# Shaping an antibody Fv against hydroxyisourate hydrolase

The binder covers a patch of strands and loops on hydroxyisourate hydrolase from Dothideomycetes, where hydrophobic side chains lie alongside histidine, arginine and aspartate. It is an antibody Fv with a heavy chain (HC) and a light chain (LC). All structures and effects on binding here are a prediction model's plausible estimates, not measurements.

Target sequence: MPQSSPTARLKTLTSHLAATPSAAHALVMPATRPPITCHILDTLSGLPARNIPVTVELLSPTREGKIVFEAVTNDDGRIPAWTAVSSDGNGNVLDMQALFETFEQGADMKWVARFDVLRYFADRNIKPFFPEVEIRFLTSGFGSDANGEERGHWHVPLLLGPYSYTTYRGS

Starting design: VH: QITLKESGPTLVKPTQTLTLTCTFSGFSLSTDGGIDSWIRQPPGKALEWLASILVNDLKFYNPSLKSRLTVTKDTSKNQVVLTMTNMDPVDTATYYCARLEDLAIVYWGQGTLVTVSS VL: DIQMTQSPSSLSTSVGDRVTITCRASQDIASLLAWYQQKPGKAPKLLIYDATSLQSGVASRFSGSGSGTDFTFTISSLQPEDVATYFCQQQNPVLMTFGQGTKLEIK

Folding the sequences together gives this model.
Amino acid sequence: MPQSSPTARLKTLTSHLAATPSAAHALVMPATRPPITCHILDTLSGLPARNIPVTVELLSPTREGKIVFEAVTNDDGRIPAWTAVSSDGNGNVLDMQALFETFEQGADMKWVARFDVLRYFADRNIKPFFPEVEIRFLTSGFGSDANGEERGHWHVPLLLGPYSYTTYRGS
Amino acid sequence: QITLKESGPTLVKPTQTLTLTCTFSGFSLSTDGGIDSWIRQPPGKALEWLASILVNDLKFYNPSLKSRLTVTKDTSKNQVVLTMTNMDPVDTATYYCARLEDLAIVYWGQGTLVTVSS
Amino acid sequence: DIQMTQSPSSLSTSVGDRVTITCRASQDIASLLAWYQQKPGKAPKLLIYDATSLQSGVASRFSGSGSGTDFTFTISSLQPEDVATYFCQQQNPVLMTFGQGTKLEIK
């Protein structure tokens, strides 16, 4: 943490971080998408599942306080960006890319995604079997492996019906 | 380099059952998720979706043809198989297997023409 | 079923001209529409996905626009190698439907 003077160190750190990123950081992840993305398709209508609240929570490795990101699906049923949920006020909540970069090379992280689907179906006059869909998944091998392969993105698609759903590791 | 290749008979008699196999190269069906589909194109006509299958063996079929179709996946052979019963001359078409990335068909097989005639 | 209606069914124009092909969905499909190019005897090739996104390796003269029910595919300056049939597809993998295609020729 930069701490030369409290205010000056914070401003200097953020300016310098933006000005001279390492080439490895530029190659790990495309600048325009987060490490975790979702896409929800309504299998009954064949249309995107819009306006569904989604959270992703880091389950492991354990950190002090909950680490949660939230979003709402857009008109295409996608989540192009996440908002970090403020934790217990310690001020250490990071954007998702920055969080991934705090882990050791090749780390395995366990997550749960929660899709609040009850209201989506209620608004359509459908009583679903599932009030919420939970998907636990791994983001394994972030960064470079021993073979030089870069890993920085995981896609969690949801094919959503009122009485069944399917997920798989997307691309 | 991911490639898909259809194999099976090119001539089938009416009422017979068609079995087509799609063999994948360049990745493993056992470790990579995705949606794989069968699509046909009668000569000079529009493409028609037949079936889709996911890694967890979830299957979807074109409703107008559902009673005649079965799609299966054999991850040990890296293959997806389509079976279509009670073939008729109107089923003459080029049959493609396809793989989606996200929701777009990025990979197509070269196609195999299946002719149904006496 | 979501029906895809494509127009025109055929088009003949000159090298360098702007080409416009339209596709209409019978229901609102948001942006979940793809465009493909198919040359005789070949498998289709993906050009545009999610209505407006250019597939990797596809020339920038190809573009797509629209959302909801009305979609447009454009070639900004027709090249000789663009002679092909073009078709749209609503992208739902469990209920895929395709436009009937537009045959593009050069005068």

Numbering runs sequentially along each chain, without an antibody scheme. Binder residues carry HC or LC, and all other numbered residues are the target's.

At the start, the heavy chain meets target His39, Arg78, Leu159, Thr166 and Tyr168. The light chain covers target Leu41 and Gly46 to Pro48, and makes polar contacts with Arg50, Asp76 and Arg78. Each mutant is made from the running best and compared with it.

## 1. What does LC I29D do in CDR-L1?

Result: The mutation is predicted to be damaging, so the starting design remains the running best. LC Ile29 rests against target Leu47, whereas the mutant cannot be placed reliably on the target. A charge is probably a poor substitute in this hydrophobic contact.

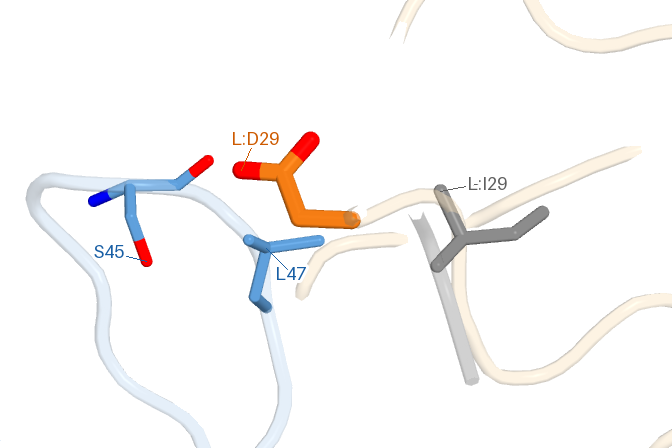
LC I29D laid onto the earlier pose, with the old side chain gray, the new one orange, and target Ser45 and Leu47 blue. Each close-up shows one of several predicted models, with close polar atoms joined by dashes; only those that persist from model to model count as bonds in the text.

## 2. How does HC L103W fare in CDR-H3?

Result: It is predicted to be strongly advantageous and becomes the running best. HC Leu103 touches target His39, while tryptophan extends across His39, Ile40, Leu41 and Leu159. The broad ring probably fills out this largely hydrophobic strand surface. Elsewhere, LC Ala30 settles against target Asp75 and Asp76, and LC Ser31 loses its side-chain hydrogen bond to Asp76.

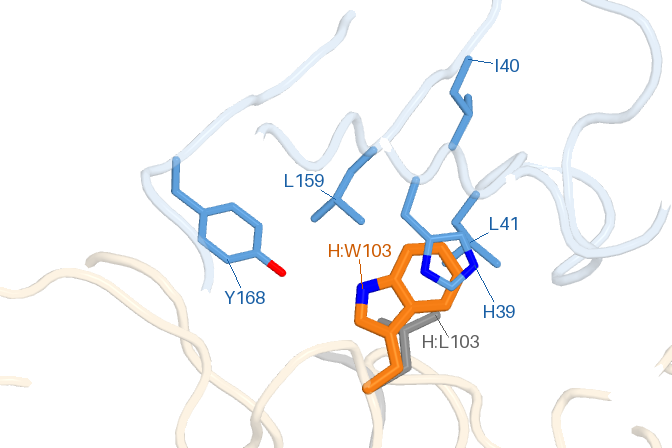
HC L103W with target His39, Ile40, Leu41, Leu159 and Tyr168.

## 3. What follows when LC S31T adds a methyl group to CDR-L1?

Result: The mutant is less likely to bind, by the model, and is set aside. Threonine keeps the backbone hydrogen bond that serine makes to target Asp76, adding a side-chain hydrogen bond and some packing there. These added contacts do not explain the decline.

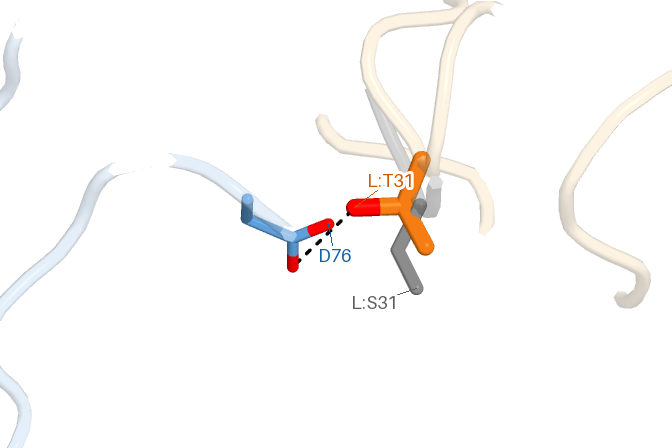
LC S31T beside target Asp76.

## 4. What about LC A30V, next door in CDR-L1?

Result: This mutation is predicted to be deleterious, and alanine stays. Valine retains the contacts with target Asp75 and Asp76 and also reaches Pro48. However, LC Asp28 loses its salt bridge to target Arg50, and LC Leu32 loses touch with Asp76. The branched side chain may push its loop neighbours out of position.

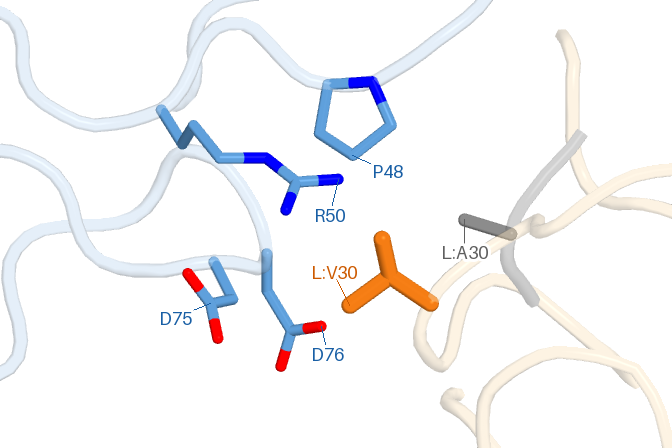
LC A30V with target Pro48, Arg50, Asp75 and Asp76.

## 5. What happens when HC D102W swaps an acid for a ring in CDR-H3?

Result: The swap is predicted to be damaging and is dropped. HC Asp102 hydrogen-bonds to target His39 and His155 and forms a salt bridge with Arg78. Tryptophan merely leans on Arg78, which suggests that bulk cannot replace a carboxylate among these polar partners.

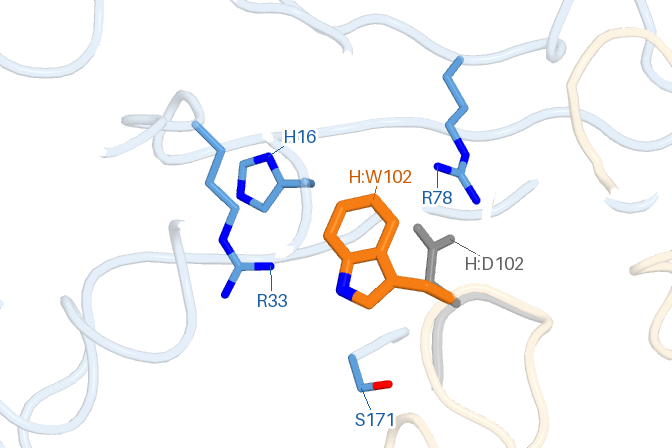
HC D102W with target His16, Arg33, Arg78 and Ser171, the old binder laid onto the new pose.

## 6. How does CDR-L1 respond to LC D28P?

Result: Proline is predicted to be tolerated, with no gain, so the running best is unchanged. The salt bridge to target Arg50 gives way to a glancing contact with Leu47. LC Ala30 parts from target Asp75, while HC Glu101 meets Ser171. The bridge appears dispensable, or its loss is offset.

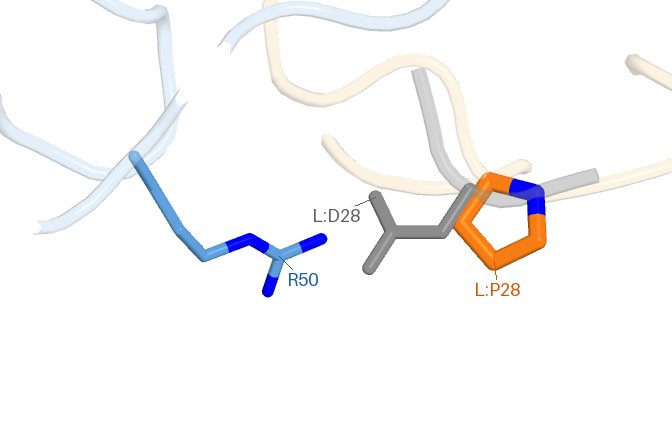
LC D28P near target Arg50.

## 7. What comes of exchanging rings in CDR-H3 with HC W103Y?

Result: The exchange is predicted to be neutral, and tryptophan is retained. Tyrosine still lies against target His39, Leu41 and Leu159, although it misses Ile40. Either aromatic side chain seems large enough to cover the important part of this surface.

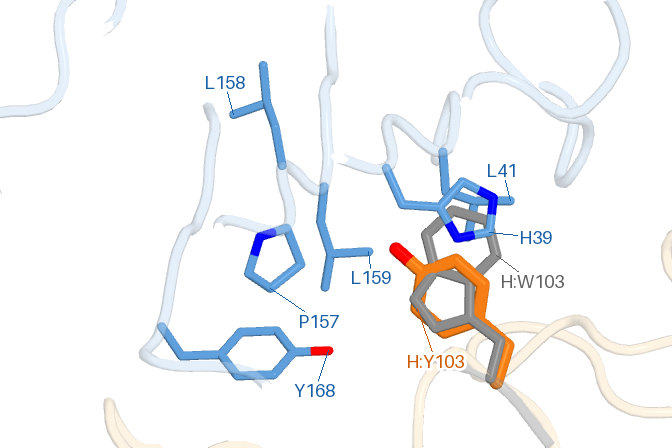
HC W103Y with target His39, Leu41, Pro157, Leu158, Leu159 and Tyr168, the old binder laid onto the new pose.

## 8. What is the effect of LC D50Q in CDR-L2?

Result: By the model, this mutant is less likely to bind, so aspartate stays. The salt bridge to target Arg78 becomes a hydrogen bond. Contacts also shift elsewhere: LC Ala30 and LC Leu32 lose packing against target Asp76, while LC Ser31 regains its side-chain bond there. The missing charge pair is a likely cause, though these shifts may contribute.

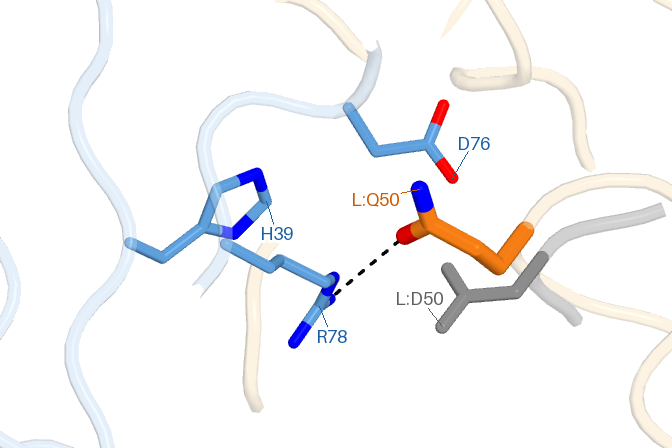
LC D50Q with target His39, Asp76 and Arg78.

## 9. How does the shorter side chain of HC L58V fare in CDR-H2?

Result: It is predicted to be beneficial and joins HC L103W in the running best. Leucine and valine both sit against target Thr166, so the contacts leave the gain unexplained. The more compact valine may simply fit this loop more easily.

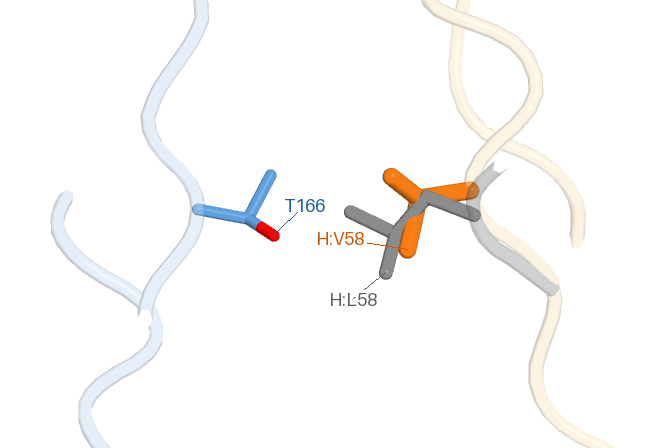
HC L58V beside target Thr166, the old binder laid onto the new pose.

## 10. What does LC S56F do in CDR-L2?

Result: The mutation is predicted to be neutral and is not carried forward. Neither serine nor phenylalanine holds a lasting contact with the target, so the ring apparently has nothing to rest on. LC Asn92 loses its packing against target Gly46 at no evident cost.

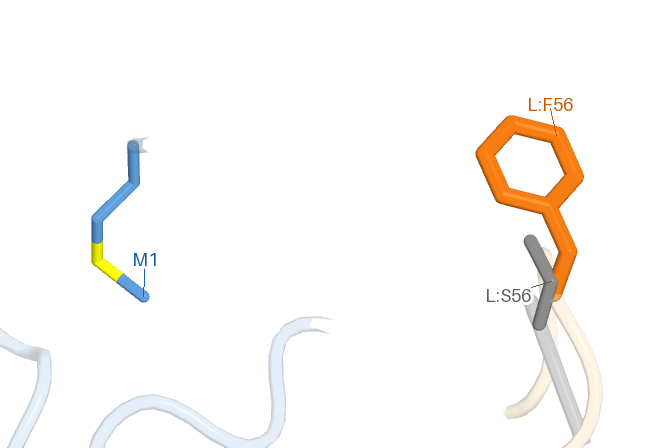
LC S56F with target Met1.

## 11. What happens when HC T31E puts a charge into CDR-H1?

Result: Glutamate is predicted to be tolerated, leaving the running best as it is. Both residues hydrogen-bond to target Arg169 through their backbone, which probably explains why the change of side chain matters little.

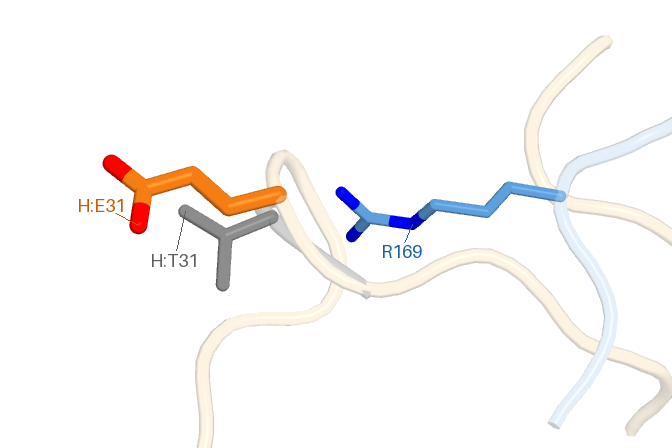
HC T31E beside target Arg169.

## 12. And HC T31D, a shorter acid at the same position?

Result: This mutant is about as likely to bind, by the model, and threonine stays. The backbone bond to target Arg169 disappears, leaving aspartate without a stable partner, while HC Asn56 gains a hydrogen bond to target Thr166. Either the changes balance or the Arg169 bond contributes little.

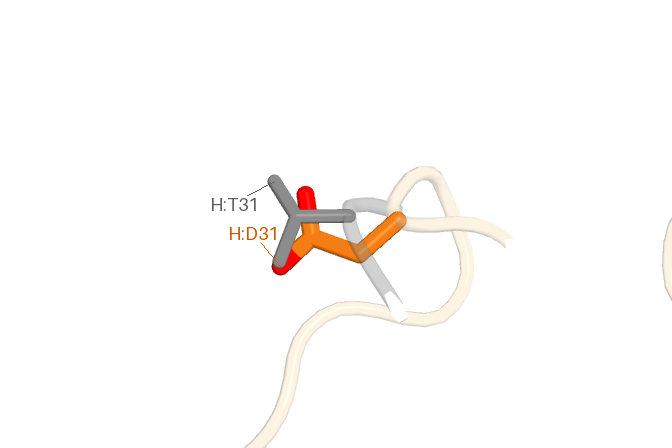
HC T31D, with no target residue close enough to be drawn.

## 13. What follows from LC S56A in CDR-L2?

Result: Alanine is predicted to be neutral and is not adopted. Like serine, it makes no persistent target contact, and LC Asn92 again loses its packing against target Gly46. With small and large replacements faring alike, this position seems to lie outside the working interface.

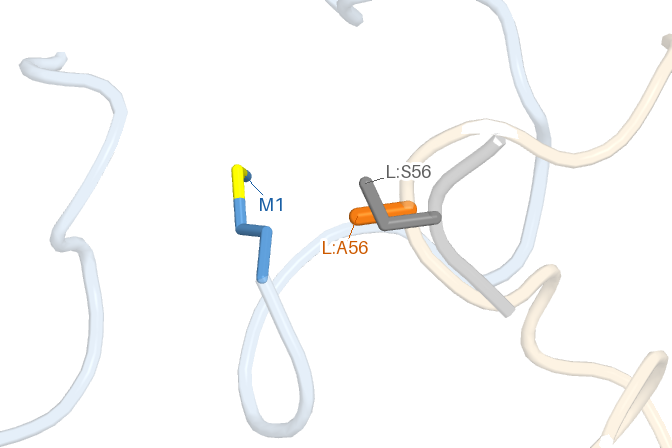
LC S56A with target Met1.

## 14. How does LC N92S play out in CDR-L3?

Result: The mutation is predicted to be advantageous and enters the running best. Serine keeps asparagine's hydrogen bond to the backbone of target Gly46 but no longer presses against that residue. New contacts link HC Asn56 to target Thr166, HC Phe60 to Thr43 and LC Leu95 to Ser45, while LC Val94 leaves Leu41. The smaller side chain may let both chains settle more favorably.

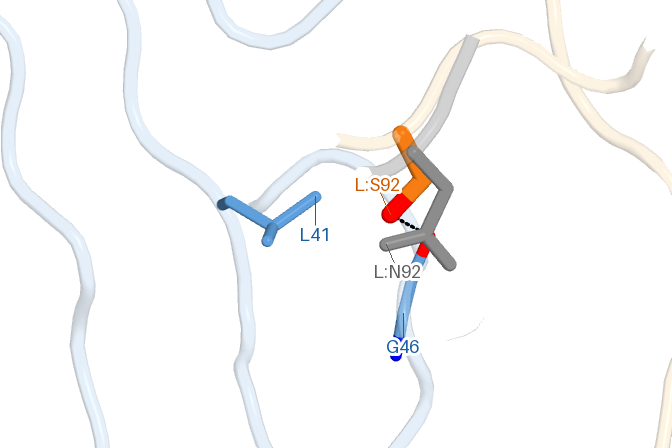
LC N92S with target Leu41 and Gly46.

## 15. What does HC W103L do to CDR-H3 in this background?

Result: Returning to leucine is predicted to be deleterious, so tryptophan remains. Leucine keeps the contact with target His39 but gives up Ile40, Leu41 and Leu159, along with the hydrogen bond that tryptophan now makes to Tyr168. Among other shifts, LC Val94 gains contacts with target Leu41 and Thr43, apparently too little to replace the ring.

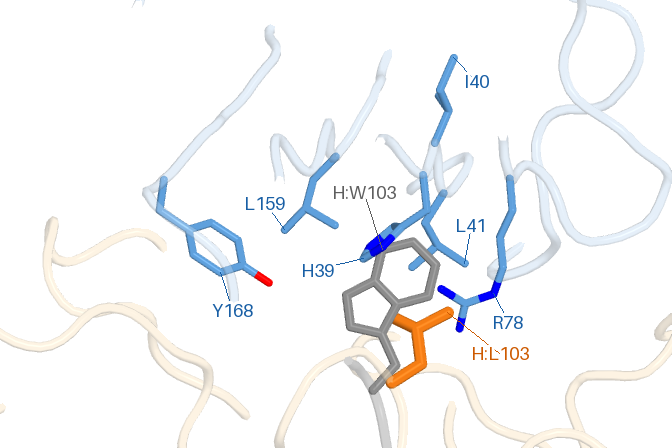
HC W103L with target His39, Ile40, Leu41, Arg78, Leu159 and Tyr168.

## 16. What is the effect of HC G33D in CDR-H1?

Result: It is predicted to be tolerated but no better, and glycine is kept. Glycine only grazes target Arg169, whereas aspartate lies against it and forms a salt bridge. The cost of taking these charges out of water may cancel the attraction.

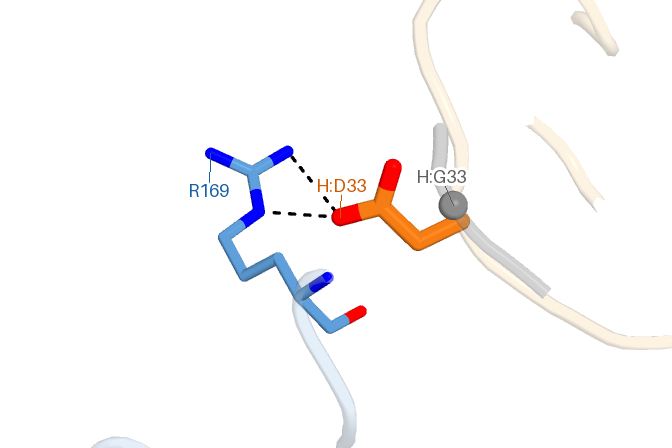
HC G33D beside target Arg169.

## Which design is best overall?

The best design carries HC L58V, HC L103W and LC N92S. By the model, it is far more likely to bind than the starting design, and its interface is predicted with confidence.

Final design: VH: QITLKESGPTLVKPTQTLTLTCTFSGFSLSTDGGIDSWIRQPPGKALEWLASILVNDVKFYNPSLKSRLTVTKDTSKNQVVLTMTNMDPVDTATYYCARLEDWAIVYWGQGTLVTVSS VL: DIQMTQSPSSLSTSVGDRVTITCRASQDIASLLAWYQQKPGKAPKLLIYDATSLQSGVASRFSGSGSGTDFTFTISSLQPEDVATYFCQQQSPVLMTFGQGTKLEIK

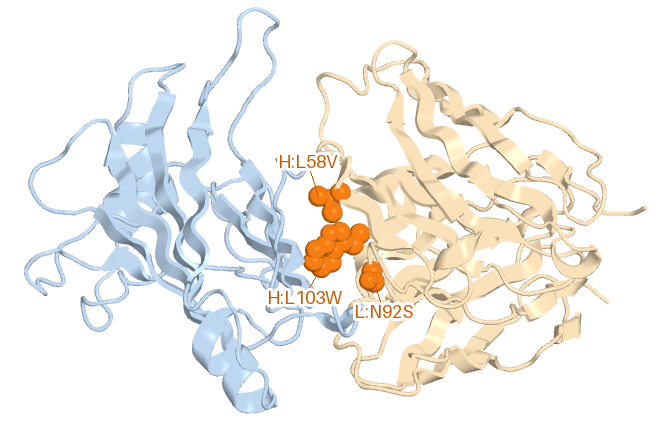
The whole final complex, with the target pale blue, the binder pale orange, and side chains that differ from the start as orange spheres.

## What does this target want from a binder?

The predictions favor a large aromatic residue, tryptophan or tyrosine, at HC 103 to cover target His39, Leu41 and Leu159. They also favor aspartates at HC 102 and LC 50, both paired with target Arg78, with HC Asp102 also bonding to His39 and His155.

Around this core, they prefer hydrophobic isoleucine at LC 29 against target Leu47, and compact side chains elsewhere: valine at HC 58 against Thr166, serine at LC 92 for the Gly46 backbone, and alanine at LC 30 and serine at LC 31 beside Asp76.

The changes to avoid, by the model, are leucine at HC 103, loss of either acid facing target Arg78, aspartate at LC 29, and beta-branched residues at LC 30 or LC 31. The mutations tried at LC 28, LC 56, HC 31 and HC 33 make little predicted difference, even when they make or break a salt bridge.